User: A histidine sits among the cysteines of a Vibrio ferredoxin, at the site an antibody Fv is modelled to cover.

The target is: MSFVISDKCVGCHACYIVCPNRAVYPDPETPGQFRIHPKRCQECAENYPDPQCASICPVEEAILDRYQQPLNPVGSLIPFPDGRCG

The starting antibody is: VH: QVQLVQSGAEVKKPGASVKVSCKASGFTFTYYFMHWVRQAPGQRLEWMGWIFYFNGYTIYDAKFQGRVTITRDTSASTAYMELSSLRSEDTAVYYCARDGHYYPALDVWGQGTLVTVSS VL: DIVMTQSPDSLAVSLGERATINCKSSQSLLDYYGLPYPLAWYQQKPGQPPKLLIYWGSTRESGVPDRFSGSGSGTDFTLTISSLQAEDVAVYYCKQQYRTATFGGGTKVEIK

A model of the two together, with the target as the first chain:
Amino acid sequence: MSFVISDKCVGCHACYIVCPNRAVYPDPETPGQFRIHPKRCQECAENYPDPQCASICPVEEAILDRYQQPLNPVGSLIPFPDGRCG
Amino acid sequence: QVQLVQSGAEVKKPGASVKVSCKASGFTFTYYFMHWVRQAPGQRLEWMGWIFYFNGYTIYDAKFQGRVTITRDTSASTAYMELSSLRSEDTAVYYCARDGHYYPALDVWGQGTLVTVSS
Amino acid sequence: DIVMTQSPDSLAVSLGERATINCKSSQSLLDYYGLPYPLAWYQQKPGQPPKLLIYWGSTRESGVPDRFSGSGSGTDFTLTISSLQAEDVAVYYCKQQYRTATFGGGTKVEIK
Repeated sequence: MSFVISDKCVGCHACYIVCPNRAVYPDPETPGQFRIHPKRCQECAENYPDPQCASICPVEEAILDRYQQPLNPVGSLIPFPDGRCG
Repeated sequence: QVQLVQSGAEVKKPGASVKVSCKASGFTFTYYFMHWVRQAPGQRLEWMGWIFYFNGYTIYDAKFQGRVTITRDTSASTAYMELSSLRSEDTAVYYCARDGHYYPALDVWGQGTLVTVSS
Repeated sequence: DIVMTQSPDSLAVSLGERATINCKSSQSLLDYYGLPYPLAWYQQKPGQPPKLLIYWGSTRESGVPDRFSGSGSGTDFTLTISSLQAEDVAVYYCKQQYRTATFGGGTKVEIK
């Protein structure tokens, strides 16, 4: 059971880089997009306060939970202000 | 044309800090990682850390944790690397490099900034 | 942290001959399913920044001649220059990148 990357992925590979379990990989069937390996993804439940892939992803609704619900829903991104937000 | 232009060479005393800038042109930083890599004279490349420009997340190599700070200025298309408590072994050329879209590799490099630490 | 160890430290090869550079990771970069792995190769000439040659273990960057190829197995990775040319004299670095990144120690390639 795992998180899922939706068809909104823009291929920035940010989720690939931050995944602590190396669960993210390039989608061989959809060039320029990524997928989550279901057996490697542990949903960041043990050692992280939040899903690392959803937290770094710049595209709302690109990361879904196991029930196909967005972990980063519409309105969830805080615009990146010029040097004002930590 | 896509390029990264770094600030000029610096000479510092031990114990000082240095801040090197890296300005992007010909592309939009927003969804890219920017890495900092240094190379002491005649030595290997040494990865220091990255920043995801979109949200400012950073990860540093353990060797530099506590001495390095990587930042960005979203209004200036510029990333920065600051290294504190300089020692003579920090003498090196410091590079910024863009992580490519779709693959984890450094496809565009700055020209390098020589930082010399001497008494 | 994943340590990357390159061999040899230097290599002298006659023009037109094959050069083979090895890189070994302290942990497997390959996984089950044969997925692409985050290994890249860079070329660096004196006074220049590094230049990307290979990413995803075996994919050539645009503009890189096809005499350069990358391959790997578990913890052992190879950059091959099938027919060395004068402009290939450089130092070559492997790099792994998951959450953090690590370069190998470099291999200097010279003409014999």

How should I read the trials?

Reply: Every structure and binding outcome is a computer prediction, not a measurement. Numbering is sequential along each chain. Residues marked heavy or light are the antibody's; the rest are the target's. Each trial is compared with the parent, the best design so far, and only improvements carry forward.

User: Heavy F33 lies against A14, I17 and I56, heavy D99 hydrogen-bonds to H13, and heavy Y53 has no steady partner. With heavy F33Q, Y53R and D99N, would the antibody bind more poorly?

Reply: Yes, the prediction is poorer. No reliable pose emerges, though glutamine plausibly suits that nonpolar patch less than phenylalanine.

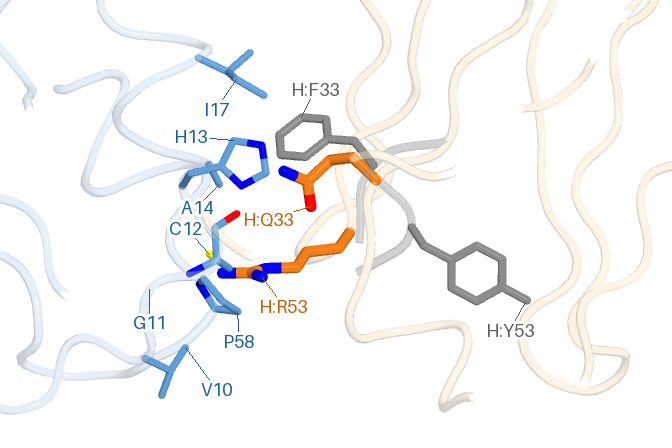
Heavy F33Q and Y53R overlaid on the parent's pose near A14, I17 and P58, with old side chains gray, new ones orange and target residues blue. Here and below, any dashes link polar atoms that lie close in one sampled model; a bond that most other predictions lack is treated as absent in the text.

User: Light L35 touches Y25, light Y98 touches R22, and light R99 hydrogen-bonds to I17, V18 and Q52. Are light L35Y, Y98F and R99Y harmful or helpful?

Reply: Neither; they are predicted to be roughly neutral. Light Y35 adds P28, light F98 keeps R22, and light Y99 rests on V18. Packing may offset the lost hydrogen bonds.

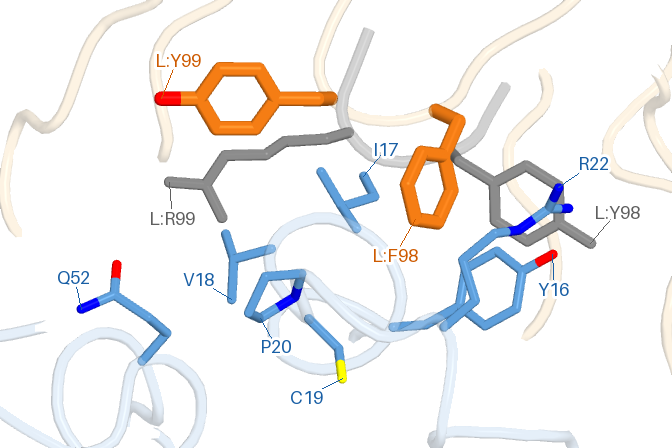
Light R99Y and Y98F near V18, R22 and Q52.

User: Heavy G100's backbone hydrogen-bonds to H13. Rate heavy G100D together with heavy F33S, which replaces the ring over A14, I17 and I56.

Reply: Most likely harmful to predicted binding, with no dependable pose. Serine may leave a hollow, or aspartate may crowd the loop.

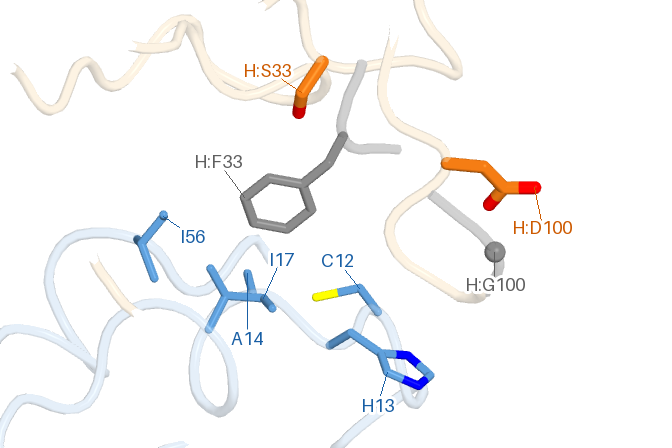
Heavy F33S and G100D near H13, A14 and I17.

User: Heavy H101 touches C12, while heavy G56 and light L29 lack steady contacts. Which way do heavy G56S, heavy H101F and light L29Y push binding?

Reply: Upward in the model, making this the parent. Heavy F101 covers V10, G11 and C12, and its backbone bonds to H13 in place of heavy G100's. Light Y29 meets R22, while heavy S56 stays clear. Broader aromatic packing probably helps, but the swaps share the credit.

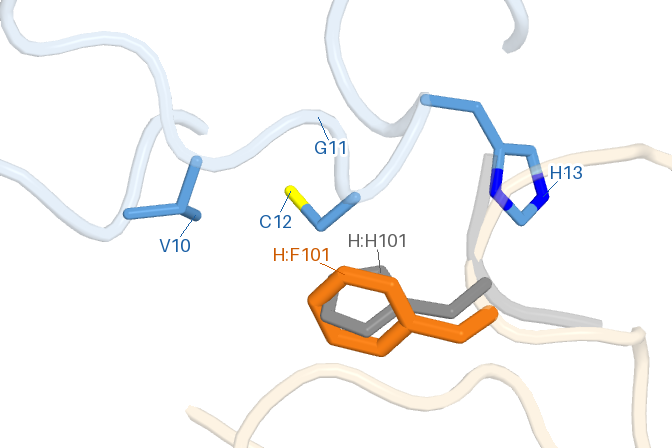
Heavy H101F beside V10, G11, C12 and H13.

User: Heavy Y31 now touches V10, C12 and P58, and light L35 touches Y25. Suppose heavy Y31N and light L35K were present. Would binding suffer?

Reply: No, it is predicted to be about as good. Heavy N31 keeps only P58 and light K35 loses Y25, suggesting that the lost contacts contribute little.

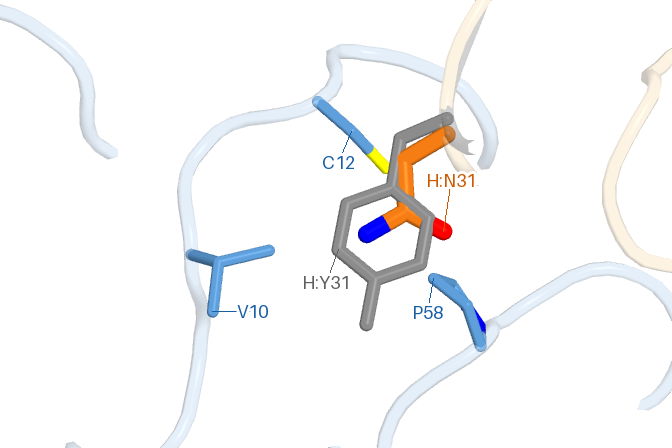
Heavy Y31N near V10, C12 and P58.

User: Heavy F52 touches A14, I56 and P58, heavy N55 bonds to I56's backbone, and heavy Y102 covers G11 and G32. Do heavy F52V, N55W and Y102V hurt or help?

Reply: They hurt predicted binding badly, leaving no trustworthy pose. Valines probably cannot span what the rings cover, and tryptophan may be too bulky for the asparagine's place.

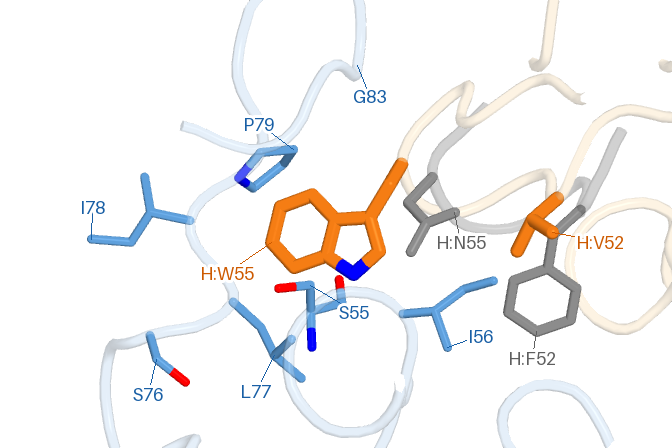
Heavy N55W and F52V near S55, I56 and L77.

User: Rate heavy Y31I with light L35W, again replacing the residues on V10, C12 and P58 and on Y25.

Reply: Most likely neutral, as modelled. Heavy I31 has no steady contact, and light W35 keeps Y25. Both positions appear tolerant.

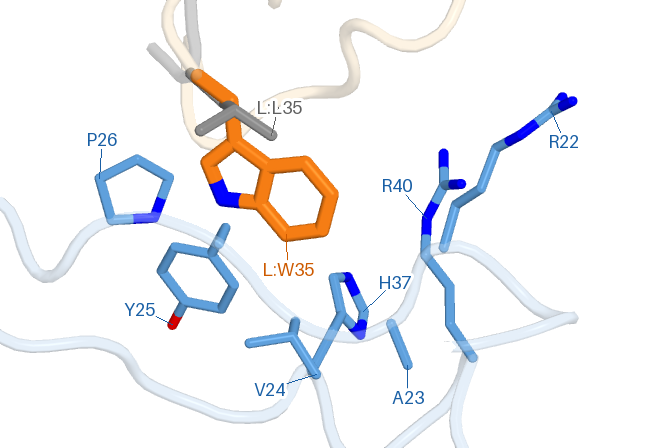
Light L35W near Y25, P26 and H37.

User: Heavy W50 touches I17 and I56, heavy N55 bonds to I56's backbone, and light Y32 touches H37 and R40. Where do heavy W50A, heavy N55D and light Y32N push binding?

Reply: Sharply downward in the prediction, without a credible pose. Alanine may leave a cavity, and aspartate cannot donate a hydrogen bond as asparagine does, but the cause is unresolved.

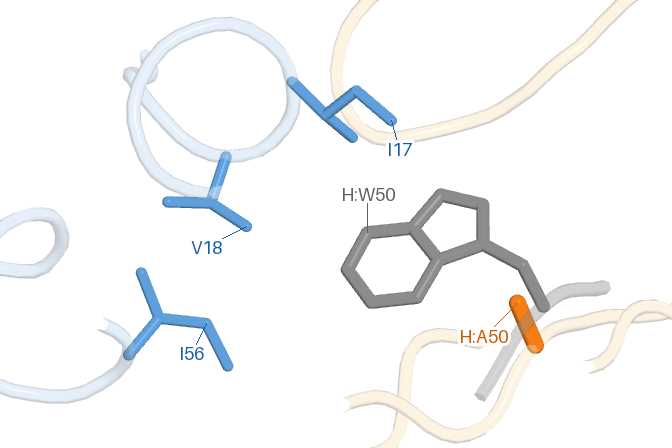
Heavy W50A near I17, V18 and I56.

User: Heavy Y57 touches V18 and I56 and hydrogen-bonds to Q52. Suppose heavy Y57F came with heavy W50L, replacing the ring on I17 and I56. Would the binder be poorer?

Reply: No, it is predicted to be better, and becomes the parent. Heavy F57 keeps V18 and I56 without the hydrogen bond, heavy L50 only grazes I17, and light W56 gains F34. The contacts don't readily explain the improvement.

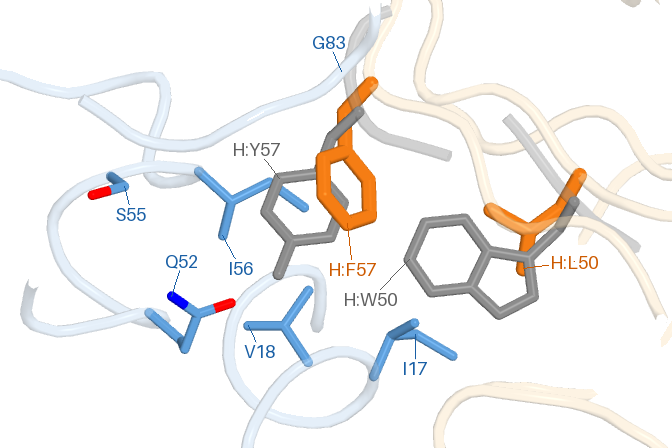
Heavy Y57F and W50L near I17, V18, Q52 and I56.

User: Heavy F54 touches P58 and L77, light Y32 touches R40, and light Y98 lies against Y16 and R22, bonding to R22's backbone. Are heavy F54Q, light Y32L and light Y98F harmful or helpful?

Reply: Harmful, the model predicts. Heavy Q54 just brushes P58, light L32 loses R40, and light F98 keeps only its R22 packing. Light Y98F is tolerated in an earlier combination, so the other swaps may matter more.

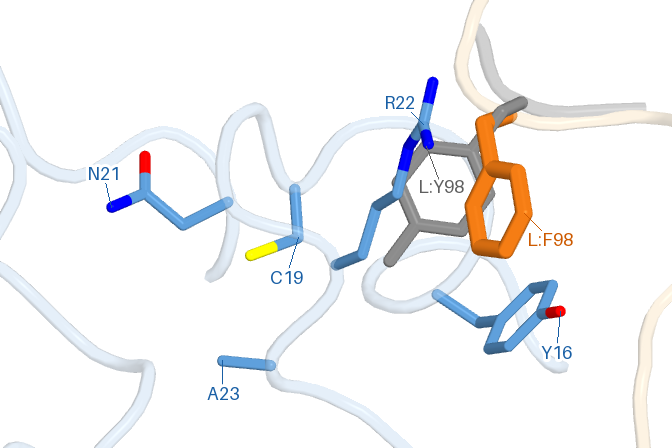
Light Y98F near Y16, N21 and R22.

User: Heavy L50 grazes I17, and light P38 touches Y16. Rate heavy L50W with light P38D.

Reply: Harmful to predicted binding, most likely. Heavy W50 regains I17 and I56 and light D38 keeps Y16, but heavy F101 loses V10 and G11, and light W56 loses F34. Either swap might disturb the fit elsewhere.

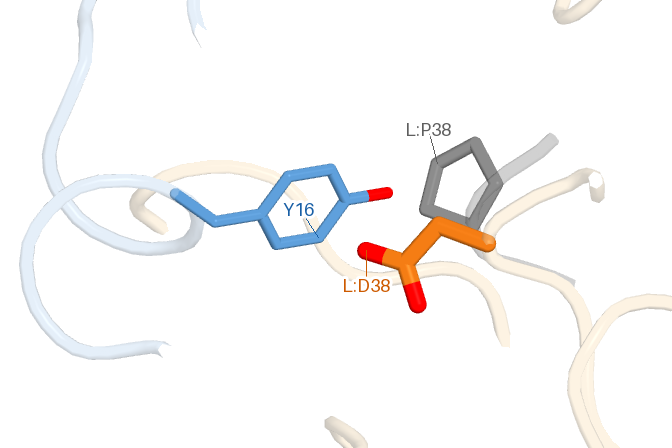
Light P38D beside Y16.

User: Heavy F33 touches H13, A14, I17 and I56, heavy Y103 skims H13, and light P38 touches Y16. Which way do heavy F33M, heavy Y103V and light P38M move binding?

Reply: Far downward, as computed, and the pose shifts. Heavy M33 loses I56, heavy V103 still skims H13, and light M38 adds H13, F34 and a backbone bond to Y16. The shift may cost more than these additions bring, since heavy F52 leaves P58 and heavy N55 loses its bond.

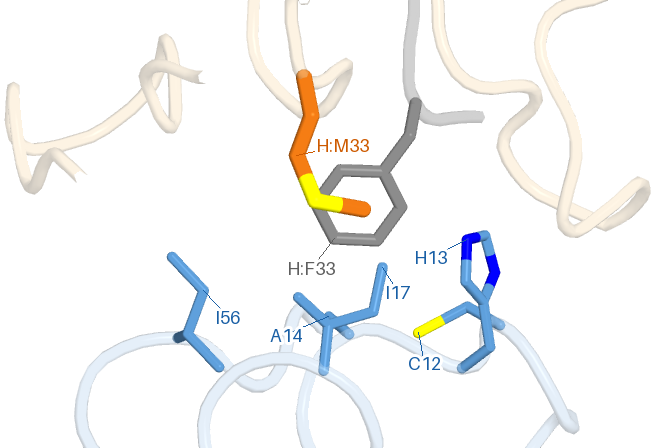
Heavy F33M near H13, A14, I17 and I56.

User: Heavy Y31 touches V10 and P58, heavy F57 touches V18 and I56, and heavy D99 bonds to H13. Would heavy Y31T, F57V and D99N make a poorer binder?

Reply: Yes, much poorer in the prediction, with a shifted pose. Heavy T31 loses contact, heavy V57 keeps only I56, and heavy N99 still bonds to H13. Heavy F33 leaves I56 and heavy F52 leaves P58, suggesting that the hydrophobic cluster loosens.

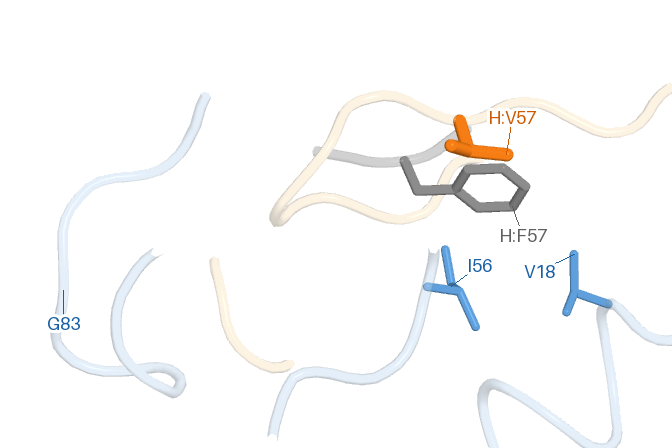
Heavy F57V near V18 and I56.

User: With heavy F57 on V18 and I56, and light L35 on Y25, are heavy F57Q and light L35V harmful or helpful?

Reply: Harmful, as modelled. Heavy Q57 loses V18, heavy F33 loses I56, and light V35 merely brushes P26. Since light position 35 tolerates varied side chains, the missing ring is the likelier cause.

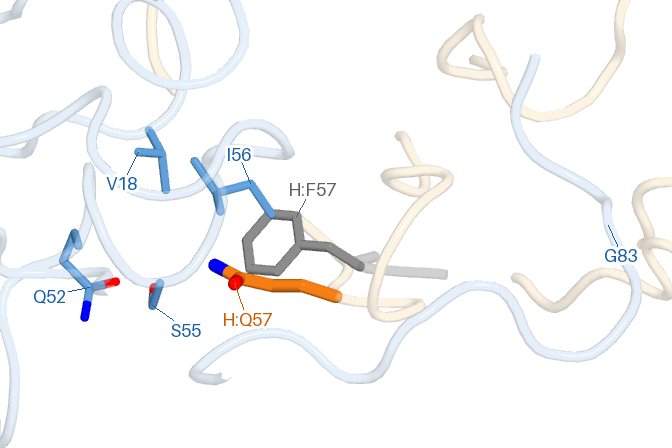
Heavy F57Q near V18, Q52 and I56.

User: Heavy S56 has no steady partner, and light P36 touches P26. Rate heavy S56T with light P36H.

Reply: Most likely neutral for predicted binding. Heavy T56 stays clear and light H36 keeps P26. Neighbouring contacts reshuffle, suggesting an adaptable light-chain loop.

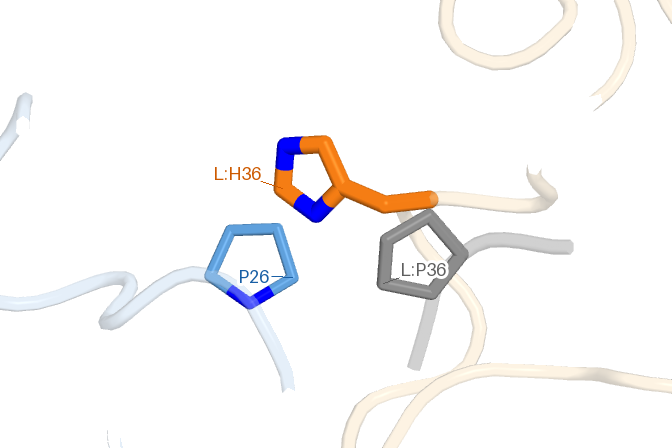
Light P36H beside P26.

User: Heavy Y31 touches V10 and P58, light Q27 hydrogen-bonds to R22, and light R60 lacks steady contact. In which direction do heavy Y31M, light Q27D and light R60L push binding?

Reply: Upward, the model predicts, so this becomes the parent. Heavy M31 keeps P58, light L60 stays clear, and light D27 forms a salt bridge with R22. That charge pairing is a plausible reason, though no variant isolates it.

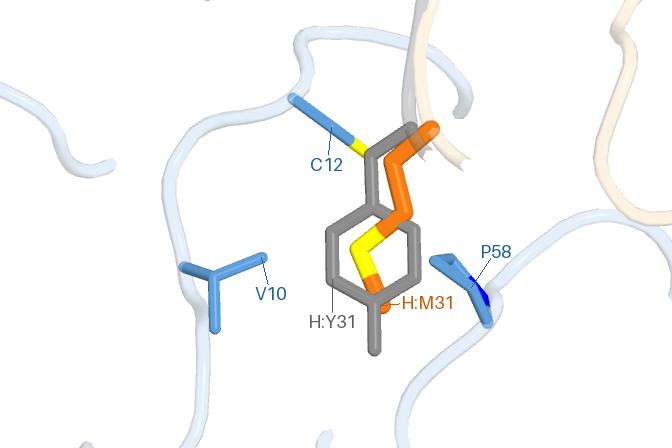
Heavy Y31M near V10, C12 and P58.

User: Heavy F33 covers H13, A14, I17 and I56, heavy F101 covers V10, G11 and C12, and heavy Y102 covers G11 and G32. Would heavy F33S, F101Y and Y102Q weaken binding?

Reply: Yes, greatly, in the model. Heavy S33 loses contact, and heavy Y101 keeps only the backbone bond to H13. Heavy Q102 retains G11 and bonds to V10's backbone, which apparently cannot replace so much ring packing.

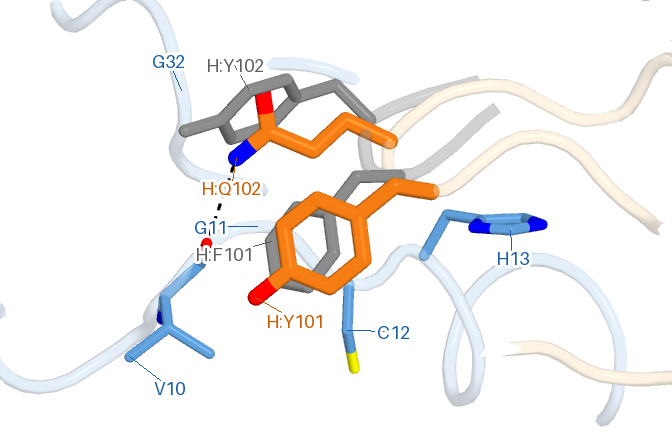
Heavy Y102Q and F101Y near V10, G11, C12 and G32.

User: Heavy F52 touches A14, I56 and P58, light Y32 grazes R40, and light P38 touches Y16. Do heavy F52L, light Y32D and light P38G harm or help?

Reply: They do great harm to predicted binding. Heavy L52 keeps only I56, while light D32 bonds to H37 and light G38's backbone to Y16. Leucine may be too small to bridge the patch, and glycine may slacken the loop.

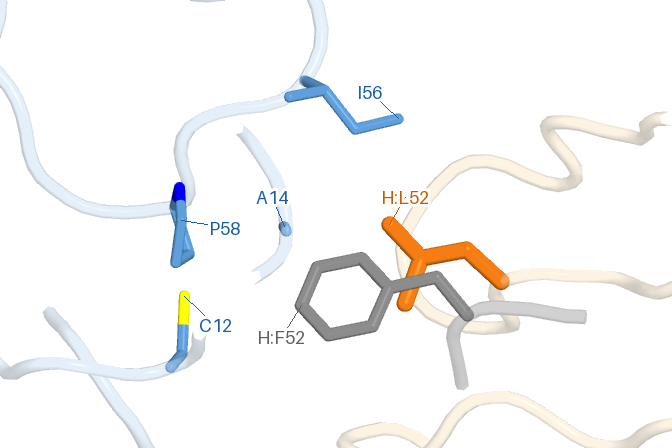
Heavy F52L near A14, I56 and P58.

User: Which design is best overall?

Reply: The one carrying heavy Y31M, W50L, G56S, Y57F and H101F with light Q27D, L29Y and R60L. It is predicted to bind far better than the start, with moderate confidence in its interface.

Its sequence is: VH: QVQLVQSGAEVKKPGASVKVSCKASGFTFTMYFMHWVRQAPGQRLEWMGLIFYFNSFTIYDAKFQGRVTITRDTSASTAYMELSSLRSEDTAVYYCARDGFYYPALDVWGQGTLVTVSS VL: DIVMTQSPDSLAVSLGERATINCKSSDSYLDYYGLPYPLAWYQQKPGQPPKLLIYWGSTLESGVPDRFSGSGSGTDFTLTISSLQAEDVAVYYCKQQYRTATFGGGTKVEIK

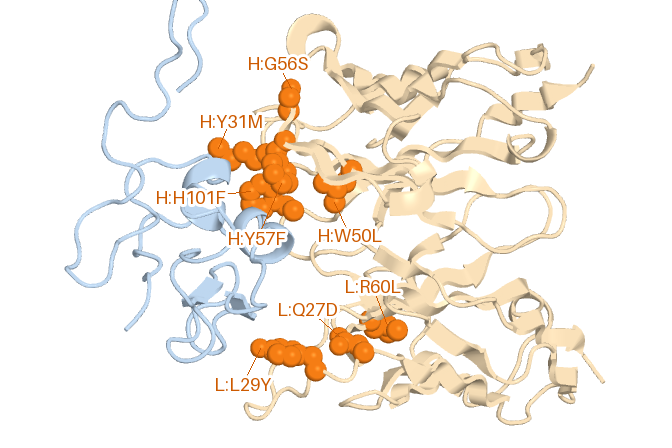
The whole final complex, with the target pale blue, the antibody pale orange and side chains differing from the start as orange spheres.

User: What does this target want from a binder?

Reply: The predictions favor aromatic rings at heavy 33, 52, 54 and 57, over the nonpolar surface of A14, I17, V18, I56, P58 and L77, with heavy N55 bonding to I56's backbone. They favor heavy F101 and Y102 over V10, G11, C12 and G32, and heavy D99 against H13. On the light chain, acidic D27 and D31 complement R22 and R40, while Y29 packs against both arginines.

Heavy 31 and light 35 appear permissive, and heavy 50 needs no more than leucine. Because swaps come in groups, individual roles remain inferences. The predictions chiefly argue against small or polar replacements for those heavy-chain rings, and against replacing light P38.